Substitutions in a minibinder directed at a Nocardioides Ltp family lipoprotein

The binder covered a surface of loops and adjoining helices on its target, an Ltp family lipoprotein from Nocardioides. Two similar stretches of the target made up most of this surface, each presenting glutamine, tyrosine, glycine and aspartate. All structures and outcomes were obtained by computation, and none was measured experimentally.

Target sequence: MTASQENAIKSAESYLDMSGFSRQGLIDQLSSQYGDDYPRADAIFAVNHLDVDWNAEAVESAESYLDMSGFSRQGLIDQLSSQYGDQYTVAQATYAANKVGL

Starting binder sequence: MSDEFEEVILEILRKMSLKELEEIEESLEQGRPIRLNGSVRKVLKVAEEELGDDESEVPEAILKAVEKVLEEKKKQ

A model of the two together, with the target as the first chain:
């Protein structure tokens, strides 16, 4: 592994420890100029290297949203699966809504 | 930034917690990575659409909007 790939893995692990992230959201976090600004290829490598349970991450994100405000079932699914937002798959967002009792 | 776009950004930020807003403020002031949750990504999208050709102004615009919302919340 390159040093950039190793550092991207460490950054990804730290983010997953702090809050829920979708696969694409974590890649964007690592590769965005407003985030860590890793080369996108290294961000993808890091996320693929980590065997993440994306359904569990979606549940974590759902719990965070419900701690902040109320959501209808469809409202929460839309929030989690927005392409301009959290970017979970609809299946993952639906799983999370079910798990948090909506 | 136009009043229309600014109001969209402020509306998104107002739904965020004080803790999240303070984290964003600190990150922008320190020049450190912002944690990009879904709400922050939407704010960035709106700001980028408005500022278009001068994306270097996006962080400053967001910082000013965050500071405005923080002042609103602290005056409750």
């Amino acid at each position: 592994m390159t040093a950039s790939q190793e550092n991207a893995i460490k950054s990804a692990e730290s983010y997953l420890d702090m809050s829920g992230f979708s696969r694409q959201g974590l890649i964007d976090q690592l590769s965005s100029q407003y985030g860590d600004d890793y080369p996108r290829a290294d961000a993808i490598f890091a996320v693929n290297h980590l065997d993440v349970d994306w359904n569990a991450e979606a549940v974590e994100s759902a719990e965070s949203y419900l701690d902040m405000s109320g959501f209808s079932r469809q409202g929460l699914i839309d929030q989690l699966s927005s392409q301009y937002g959290d970017q979970y798959t609809v299946a993952q967002a639906t799983y999370a809504a079910n798990k948090v009792g909506l | 930034m136009s009043d229309e776009f600014e109001e969209v950004i402020l509306e998104i930020l107002r739904k965020m917690s004080l803790k999240e807003l303070e984290e964003i403020e600190e990150s922008l002031e320190q020049g450190r990575p912002i944690r990009l949750n879904g709400s922050v990504r939407k704010v960035l999208k709106v700001a980028e659409e408005e500022l278009g050709d001068d994306e270097s102004e996006v962080p400053e615009a967001i910082l000013k909007a965050v500071e405005k919302v923080l002042e609103e919340k602290k005056k409750q």

In the starting model, a binder loop spanning residues 33 to 36 lay against target Gln29 and Tyr34 to Asp36, and the following helix reached target Tyr84 to Asp86. Below, residues belong to the binder unless marked as the target's. Each variant was made from, and compared with, the best design at that point, called the parent.

Arg41Asn and Glu55Ser replaced a third-helix arginine, which formed a salt bridge with target Asp28 and hydrogen-bonded to the target Gly85 backbone, and a fourth-helix glutamate that grazed target Gln33 and Tyr34. In their presence, predicted binding appeared enhanced, and both were carried forward. Asn41 kept the backbone bond, Ser55 made no lasting contact, and the Gly38 backbone gained a bond to target Tyr65. The salt bridge thus seemed dispensable.

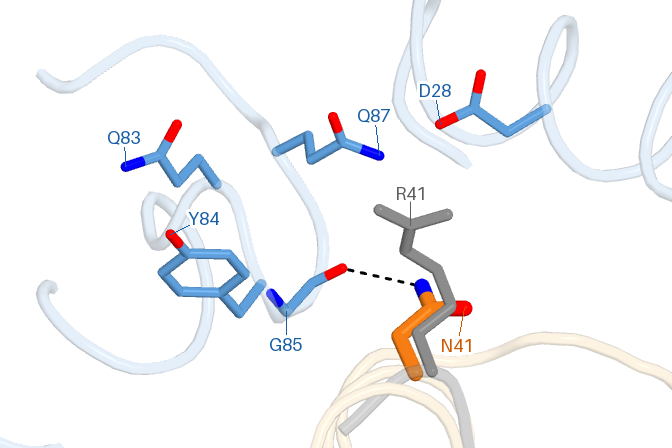
Arg41Asn beside target Asp28, Tyr84 and Gly85, with the old side chain gray, the new one orange and target residues blue. Throughout, dashed lines are the polar contacts of just the one model drawn; the discussion ignores those that don't recur across predictions.

Arg35Leu, Leu36Gln, Asn41Thr and Asp54Gln altered residues that contacted, respectively, target Ser19 and Phe21, Gln29, Gly85, and Gln33. For this variant, predicted binding deteriorated. Leu35 rested against target Tyr15 and Phe21, and Gln36 retained its predecessor's contacts, but the hydrogen bonds from positions 35, 41 and 54 disappeared, as did one from Lys42 to target Gln79. Together these losses may have outweighed the new packing.

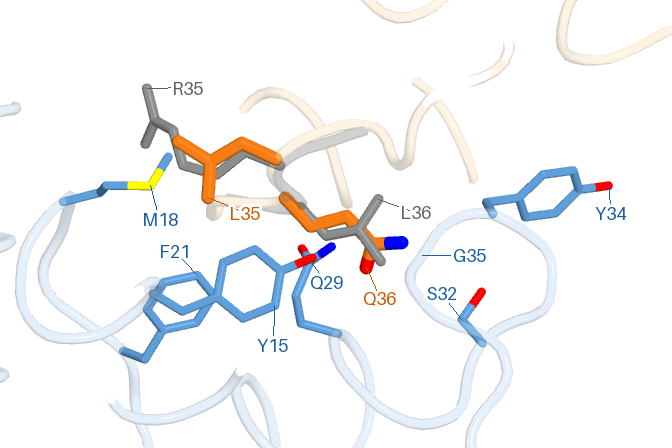
Leu36Gln and Arg35Leu with target Tyr15, Phe21, Gln29 and Tyr34.

Glu20Tyr, Ile34Leu, Leu44Val and Val58Asn changed a glutamate lying against target Met68, a loop isoleucine whose backbone bonded to target Gln29 and Tyr34, and two helical residues flanking that tyrosine. One would expect this variant to bind far more weakly than the parent. It could not be placed reliably on the target, so new contacts were unknown, although thinning the hydrophobic surroundings of target Tyr34 was a plausible cause.

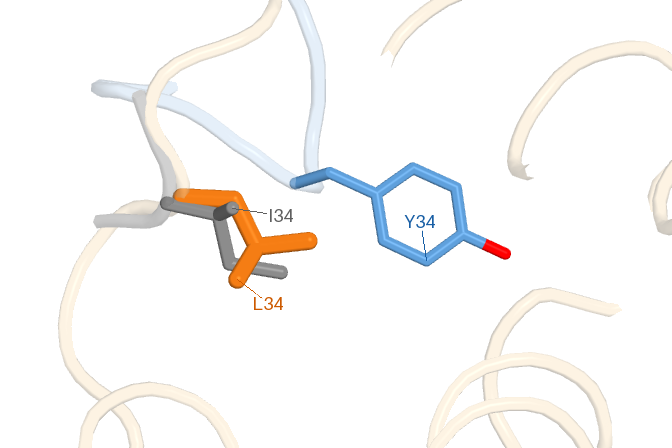
Ile34Leu next to target Tyr34.

Pro33Lys and Asp53Ser affected two loops, where the proline rested on target Gly35 and Asp36 and the aspartate brushed target Gln33 and Tyr34. The pair was predicted to impair binding severely. No dependable bound arrangement emerged. Proline restricts backbone motion, so its removal may have loosened the neighbouring residues that bonded to the target through their backbones.

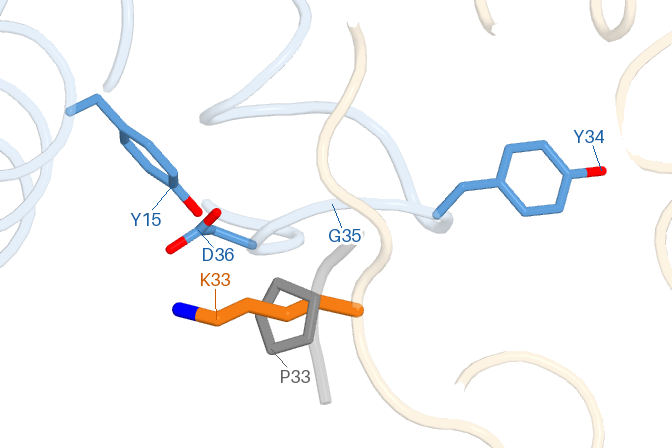
Pro33Lys with target Tyr15, Tyr34, Gly35 and Asp36.

Ser17Thr, Lys45Ala, Glu48Asp and Asp54Tyr replaced residues that respectively grazed target Met68, leaned on target Tyr84, and hydrogen-bonded to target Tyr34 and Gln33. If these were introduced, binding was expected to stay about the same, and the parent was retained. Asp48 preserved the bond to target Tyr34, Tyr54 packed and bonded there too, and Thr17 settled against target Met68. These gains perhaps offset contacts lost at positions 38, 45 and 59.

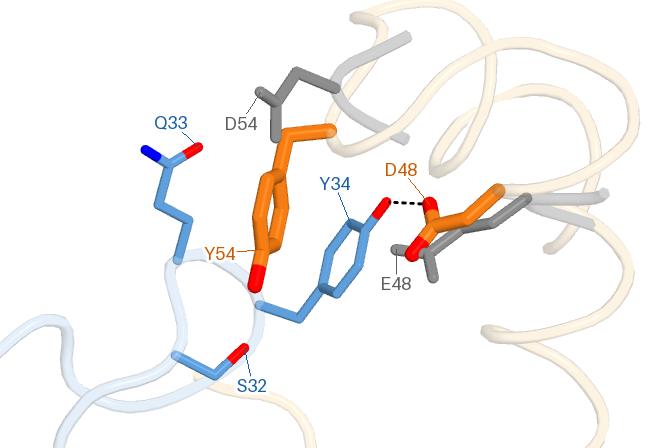
Asp54Tyr and Glu48Asp beside target Ser32, Gln33 and Tyr34.

Gly38Pro, Asn41Arg, Val43Ala and Asp54Asn came next. The Gly38 backbone had bonded to target Tyr65 and Asp86, Asn41 to target Gly85 and Asp54 to target Gln33, while Val43 had no regular partner. Binding-wise, the variant was predicted to be essentially unchanged and was not kept. Pro38 lay on target Gly85, and Arg41 bonded to the target backbone at Gln83 and Gly85, possibly balancing hydrogen bonds lost from positions 38, 42 and 54.

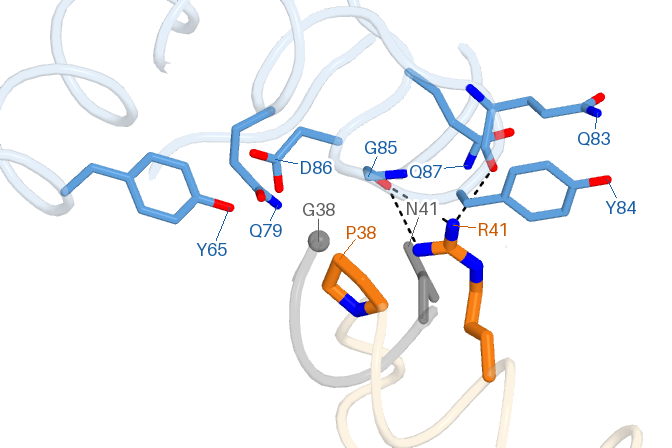
Gly38Pro and Asn41Arg with target Tyr65, Gln83, Gly85 and Asp86.

Pro33Lys, Arg35Lys, Ser39Glu and Asn41Leu removed the proline on target Gly35 and Asp36, the arginine at target Ser19 and Phe21, a serine skirting target Tyr65 and Gln79, and the asparagine bonded to target Gly85. In their presence, modelled binding appeared greatly diminished. The position of the binder became uncertain. Loss of Pro33 was again a candidate cause, as was the inability of a leucine side chain at 41 to form hydrogen bonds.

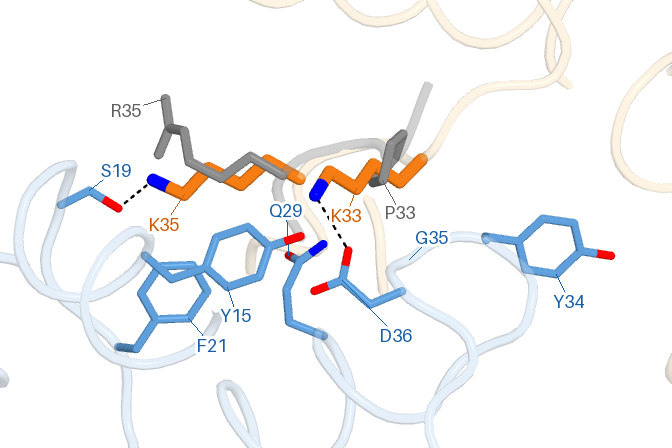
Pro33Lys and Arg35Lys near target Ser19, Phe21, Gly35 and Asp36.

Arg35Leu, Ser55Lys and Pro59Leu changed the same loop arginine and two fourth-helix residues, of which the serine had no stable contact and the proline touched target Tyr34. For this variant, computed binding improved, and it became the parent. Leu35 lay against target Tyr15 and Phe21, Leu59 stayed on target Tyr34, and Lys55 ran alongside target Gln33 and Tyr34 while bonding to the glutamine's backbone. Leucine suits such aromatic surfaces, but Arg35Leu had also occurred in an unfavorable variant and could not be credited alone.

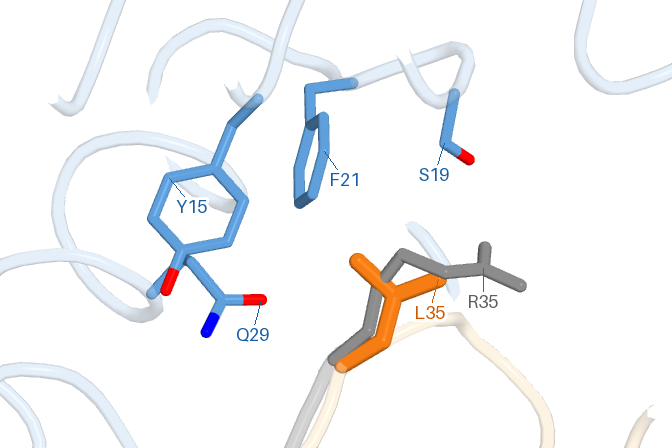
Arg35Leu among target Tyr15, Ser19, Phe21 and Gln29.

Leu35Gln, Gly38Gln, Glu48Gln and Leu59Phe altered the leucine on target Tyr15 and Phe21, the glycine bonded to target Asp86, and two neighbours of target Tyr34. One would expect much weaker binding than with the parent. No trustworthy complex was obtained. Glutamine at 35 may have suited the aromatic patch poorly, or phenylalanine at 59 may have crowded the tyrosine.

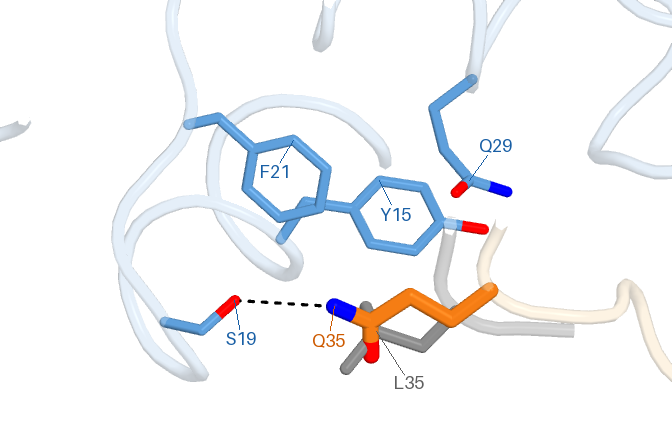
Leu35Gln with target Tyr15, Ser19 and Phe21.

Ser17Phe, Leu35Gln, Lys55Asn and Leu59Tyr replaced a serine at the edge of target Met68, the same loop leucine, the lysine on target Gln33 and Tyr34, and the leucine on target Tyr34. Together they were predicted to impair binding greatly, and the bound geometry again remained unresolved. This variant shared Gln35 and an aromatic residue at 59 with the preceding one, so the two explanations could not be separated.

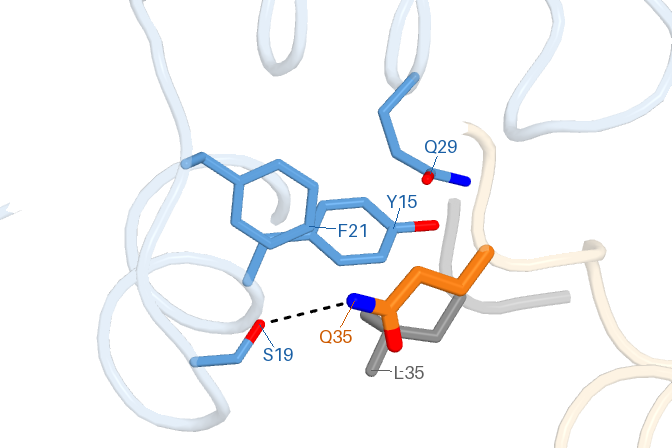
Leu35Gln near target Tyr15, Phe21 and Gln29.

Pro33Val and Asn41Trp exchanged the proline against target Gly35 and Asp36 and the asparagine bonded to target Gly85. If both were introduced, binding was expected to weaken sharply. Val33 took over the backbone bonds that Ile34 had made to target Gln29 and Tyr34, and Arg32 reached target Tyr15 and Asp36, suggesting that the loop had slipped by one residue. Trp41 touched target Asp28 and Tyr84 but lacked the hydrogen bond. Either change could have been costly.

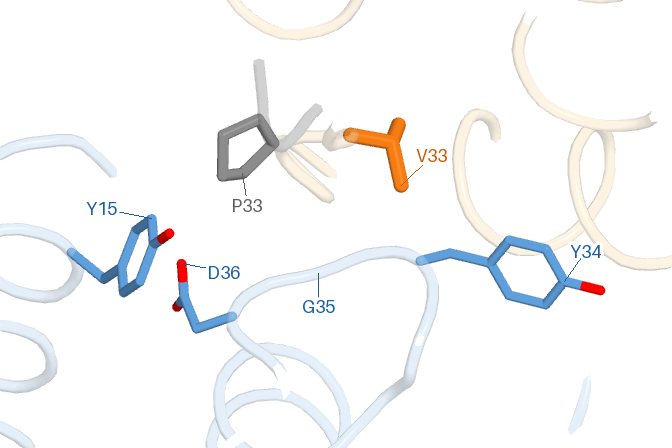
Pro33Val beside target Tyr15, Tyr34, Gly35 and Asp36.

Glu48Ala and Lys55Trp replaced two side chains that lay against target Tyr34, the glutamate bonding to that tyrosine and the lysine to the target Gln33 backbone. In their presence, predicted binding appeared much diminished. Ala48 fell out of regular contact, and Trp55 touched both target residues without bonding to either. Packing alone was apparently a poor replacement for polar contacts here.

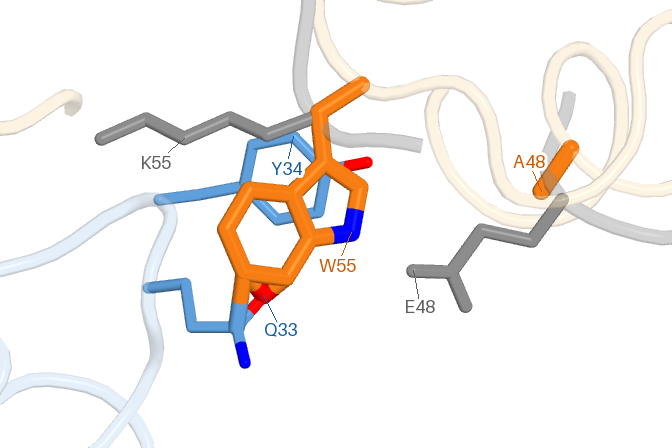
Lys55Trp and Glu48Ala with target Gln33 and Tyr34.

Glu20Asp, Lys42Ser, Glu48Met and Asp53Phe changed the glutamate on target Met68, a lysine engaging target Gln79, Tyr84 and Gly85, and residues bonded to target Tyr34 and Gln33, respectively. For this variant, modelled binding deteriorated. Asp20 and Phe53 disengaged, Ser42 bonded only to the target Tyr84 backbone, and Met48 kept its packing without the hydrogen bond. The decline probably reflected several accumulated losses.

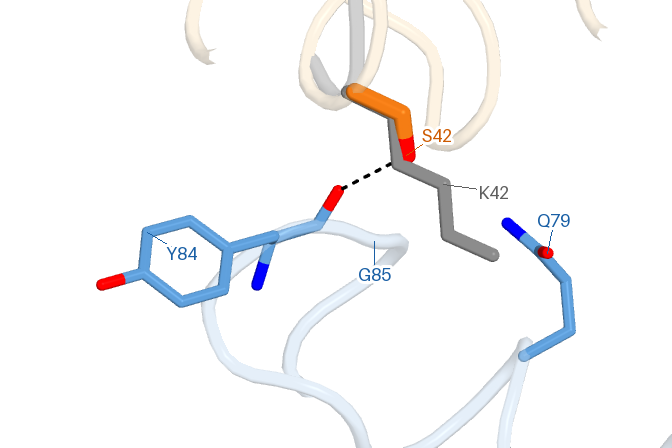
Lys42Ser near target Gln79, Tyr84 and Gly85.

Pro33Lys, Asn37Thr, Lys42Ala and Leu59Asn removed the proline on target Gly35 and Asp36, an asparagine brushing target Asp86, the lysine bonded to target Gln79 and Tyr84, and the leucine on target Tyr34. One would expect this variant to bind far less tightly than the parent. Lys33 formed a salt bridge with target Asp36, but position 42 lost its hydrogen bonds, Asn59 scarcely reached target Tyr34, and Glu48 left it. The new charge pair apparently could not compensate.

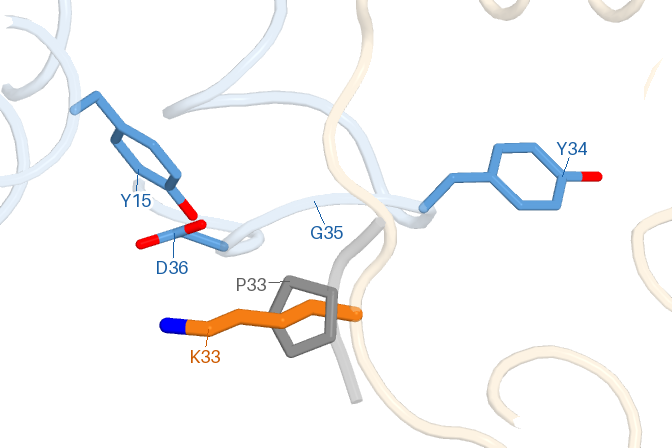
Pro33Lys alongside target Tyr34, Gly35 and Asp36.

Leu44Phe and Lys55Ala enlarged one side chain touching target Tyr34 and shortened another that also bonded to target Gln33. The pair was predicted to impair binding markedly. Phe44 stayed on the tyrosine, Ala55 made only glancing contact, and Lys42 lost its bonds to target Gln79 and Tyr84 while Lys45 and Glu49 gained others nearby. The larger ring, the missing lysine or both may have shifted the binder.

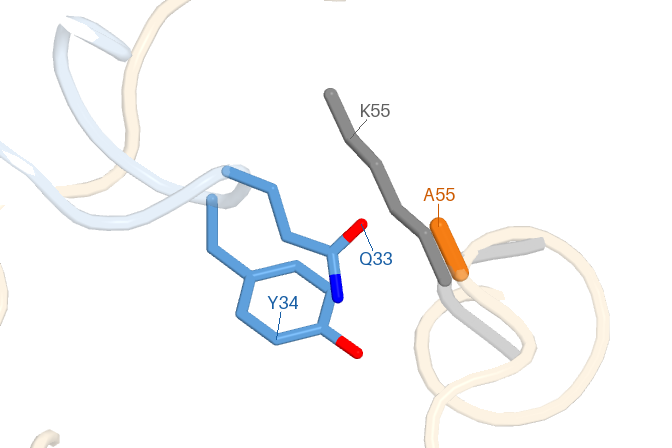
Lys55Ala next to target Gln33 and Tyr34.

Leu13Phe, Leu28Ile, Gly38Pro and Asn41Arg changed two leucines outside the interface, in the first and second helices, and the glycine and asparagine bonded to target Asp86 and Gly85. Binding-wise, the variant was predicted to be improved, and it became the parent. Pro38 rested on target Gly85 and Asp86, Arg41 bonded to the target backbone at Gln83 and Gly85, and Glu48 gained a bond to target Gln33, although Lys42 disengaged. Pro38 and Arg41 had earlier appeared in a neutral variant, so the gain may have depended on the different parent or the accompanying substitutions.

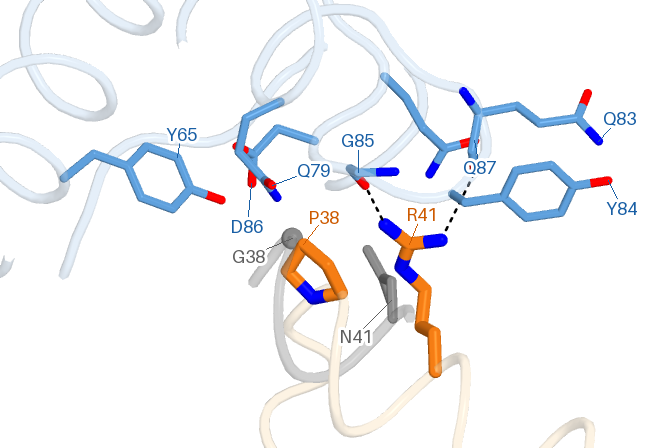
Gly38Pro and Asn41Arg beside target Gln83, Tyr84, Gly85 and Asp86.

Leu36Phe, Leu44Phe, Asp53Tyr and Val58Thr altered two loop residues whose backbones bonded to target Gln29 and Gln33, and two aliphatic neighbours of target Tyr34. In their presence, computed binding appeared strongly diminished. Phe36 spread across target Asp28, Gln29, Ser32 and Tyr34, Phe44 and Thr58 stayed on the tyrosine with Thr58 adding a hydrogen bond, and Tyr53 disengaged. These contacts did not explain so large a decline, though crowding was possible.

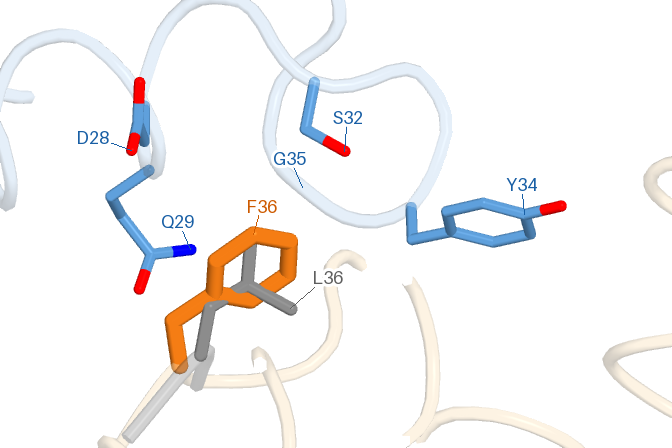
Leu36Phe among target Asp28, Gln29, Ser32 and Tyr34.

Leu36Lys, Pro38Lys and Arg41Trp replaced the leucine on target Gln29, the proline on target Gly85 and Asp86, and the arginine bonded to target Gln83 and Gly85. For this variant, predicted binding deteriorated severely, and no credible placement was found. Tryptophan at 41 had previously failed to bond to the target backbone, and a charge at 36 may have been hard to bury.

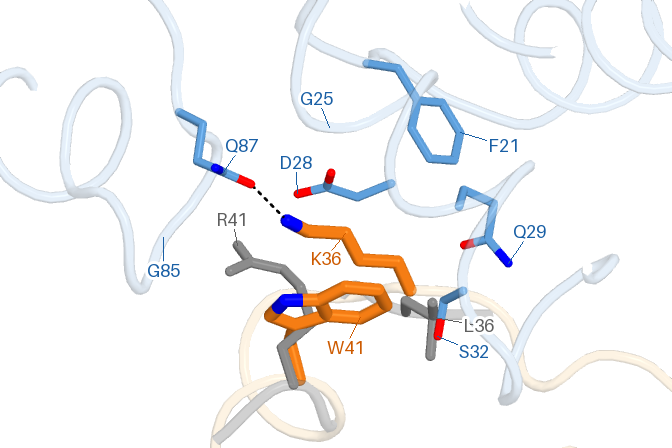
Leu36Lys and Arg41Trp with target Asp28, Gln29, Gly85 and Gln87.

Lys42Gly and Val46Ile changed two third-helix residues that had no persistent target contact in the parent. One would expect the variant to bind about as tightly as the parent, which was retained. Neither new residue engaged the target, which probably accounted for the indifference.

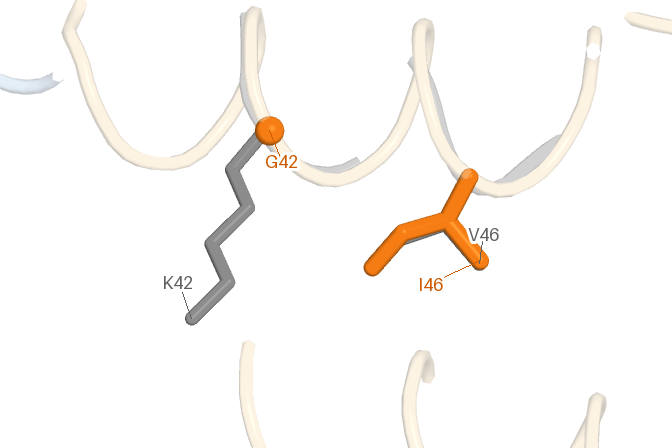
Lys42Gly and Val46Ile, with no target residue near enough to be drawn.

The best design overall carried Leu13Phe, Leu28Ile, Arg35Leu, Gly38Pro, Glu55Lys and Pro59Leu, with position 41 restored to arginine. Its interface was modelled with confidence, and its predicted binding was far better than that of the starting design.

Final binder sequence: MSDEFEEVILEIFRKMSLKELEEIEESIEQGRPILLNPSVRKVLKVAEEELGDDKSEVLEAILKAVEKVLEEKKKQ

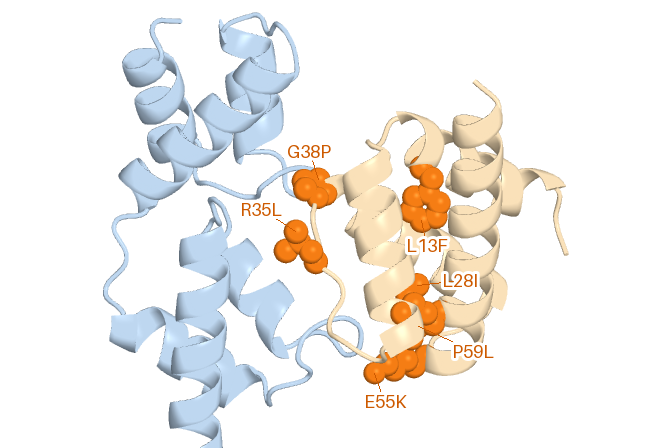
The final complex, with the target pale blue, the binder pale orange and side chains that differ from the start as orange spheres.

Taken together, the predictions favored surrounding target Tyr34 with medium-sized aliphatic side chains, Leu44, Val58 and Leu59, alongside polar ones that both packed and hydrogen-bonded: an acid at 48 and lysine at 55. In the loop, they favored Pro33 ahead of Ile34 and Leu36, whose backbones bonded to target Gln29, and Leu35 against target Tyr15. At the target loop around Gly85, they accepted glycine or proline at 38 and preferred a hydrogen-bond donor, asparagine or arginine, at 41. Positions 42 and 46 tolerated change in the best design.

Because substitutions were always combined, these individual preferences remained inferences. The predictions disfavored variants that replaced Pro33, put aromatic rings at 36, 41, 44, 55 or 59, introduced glutamine at 35 or a polar residue at 36, or gave up the hydrogen bonds of Glu48 and Lys55.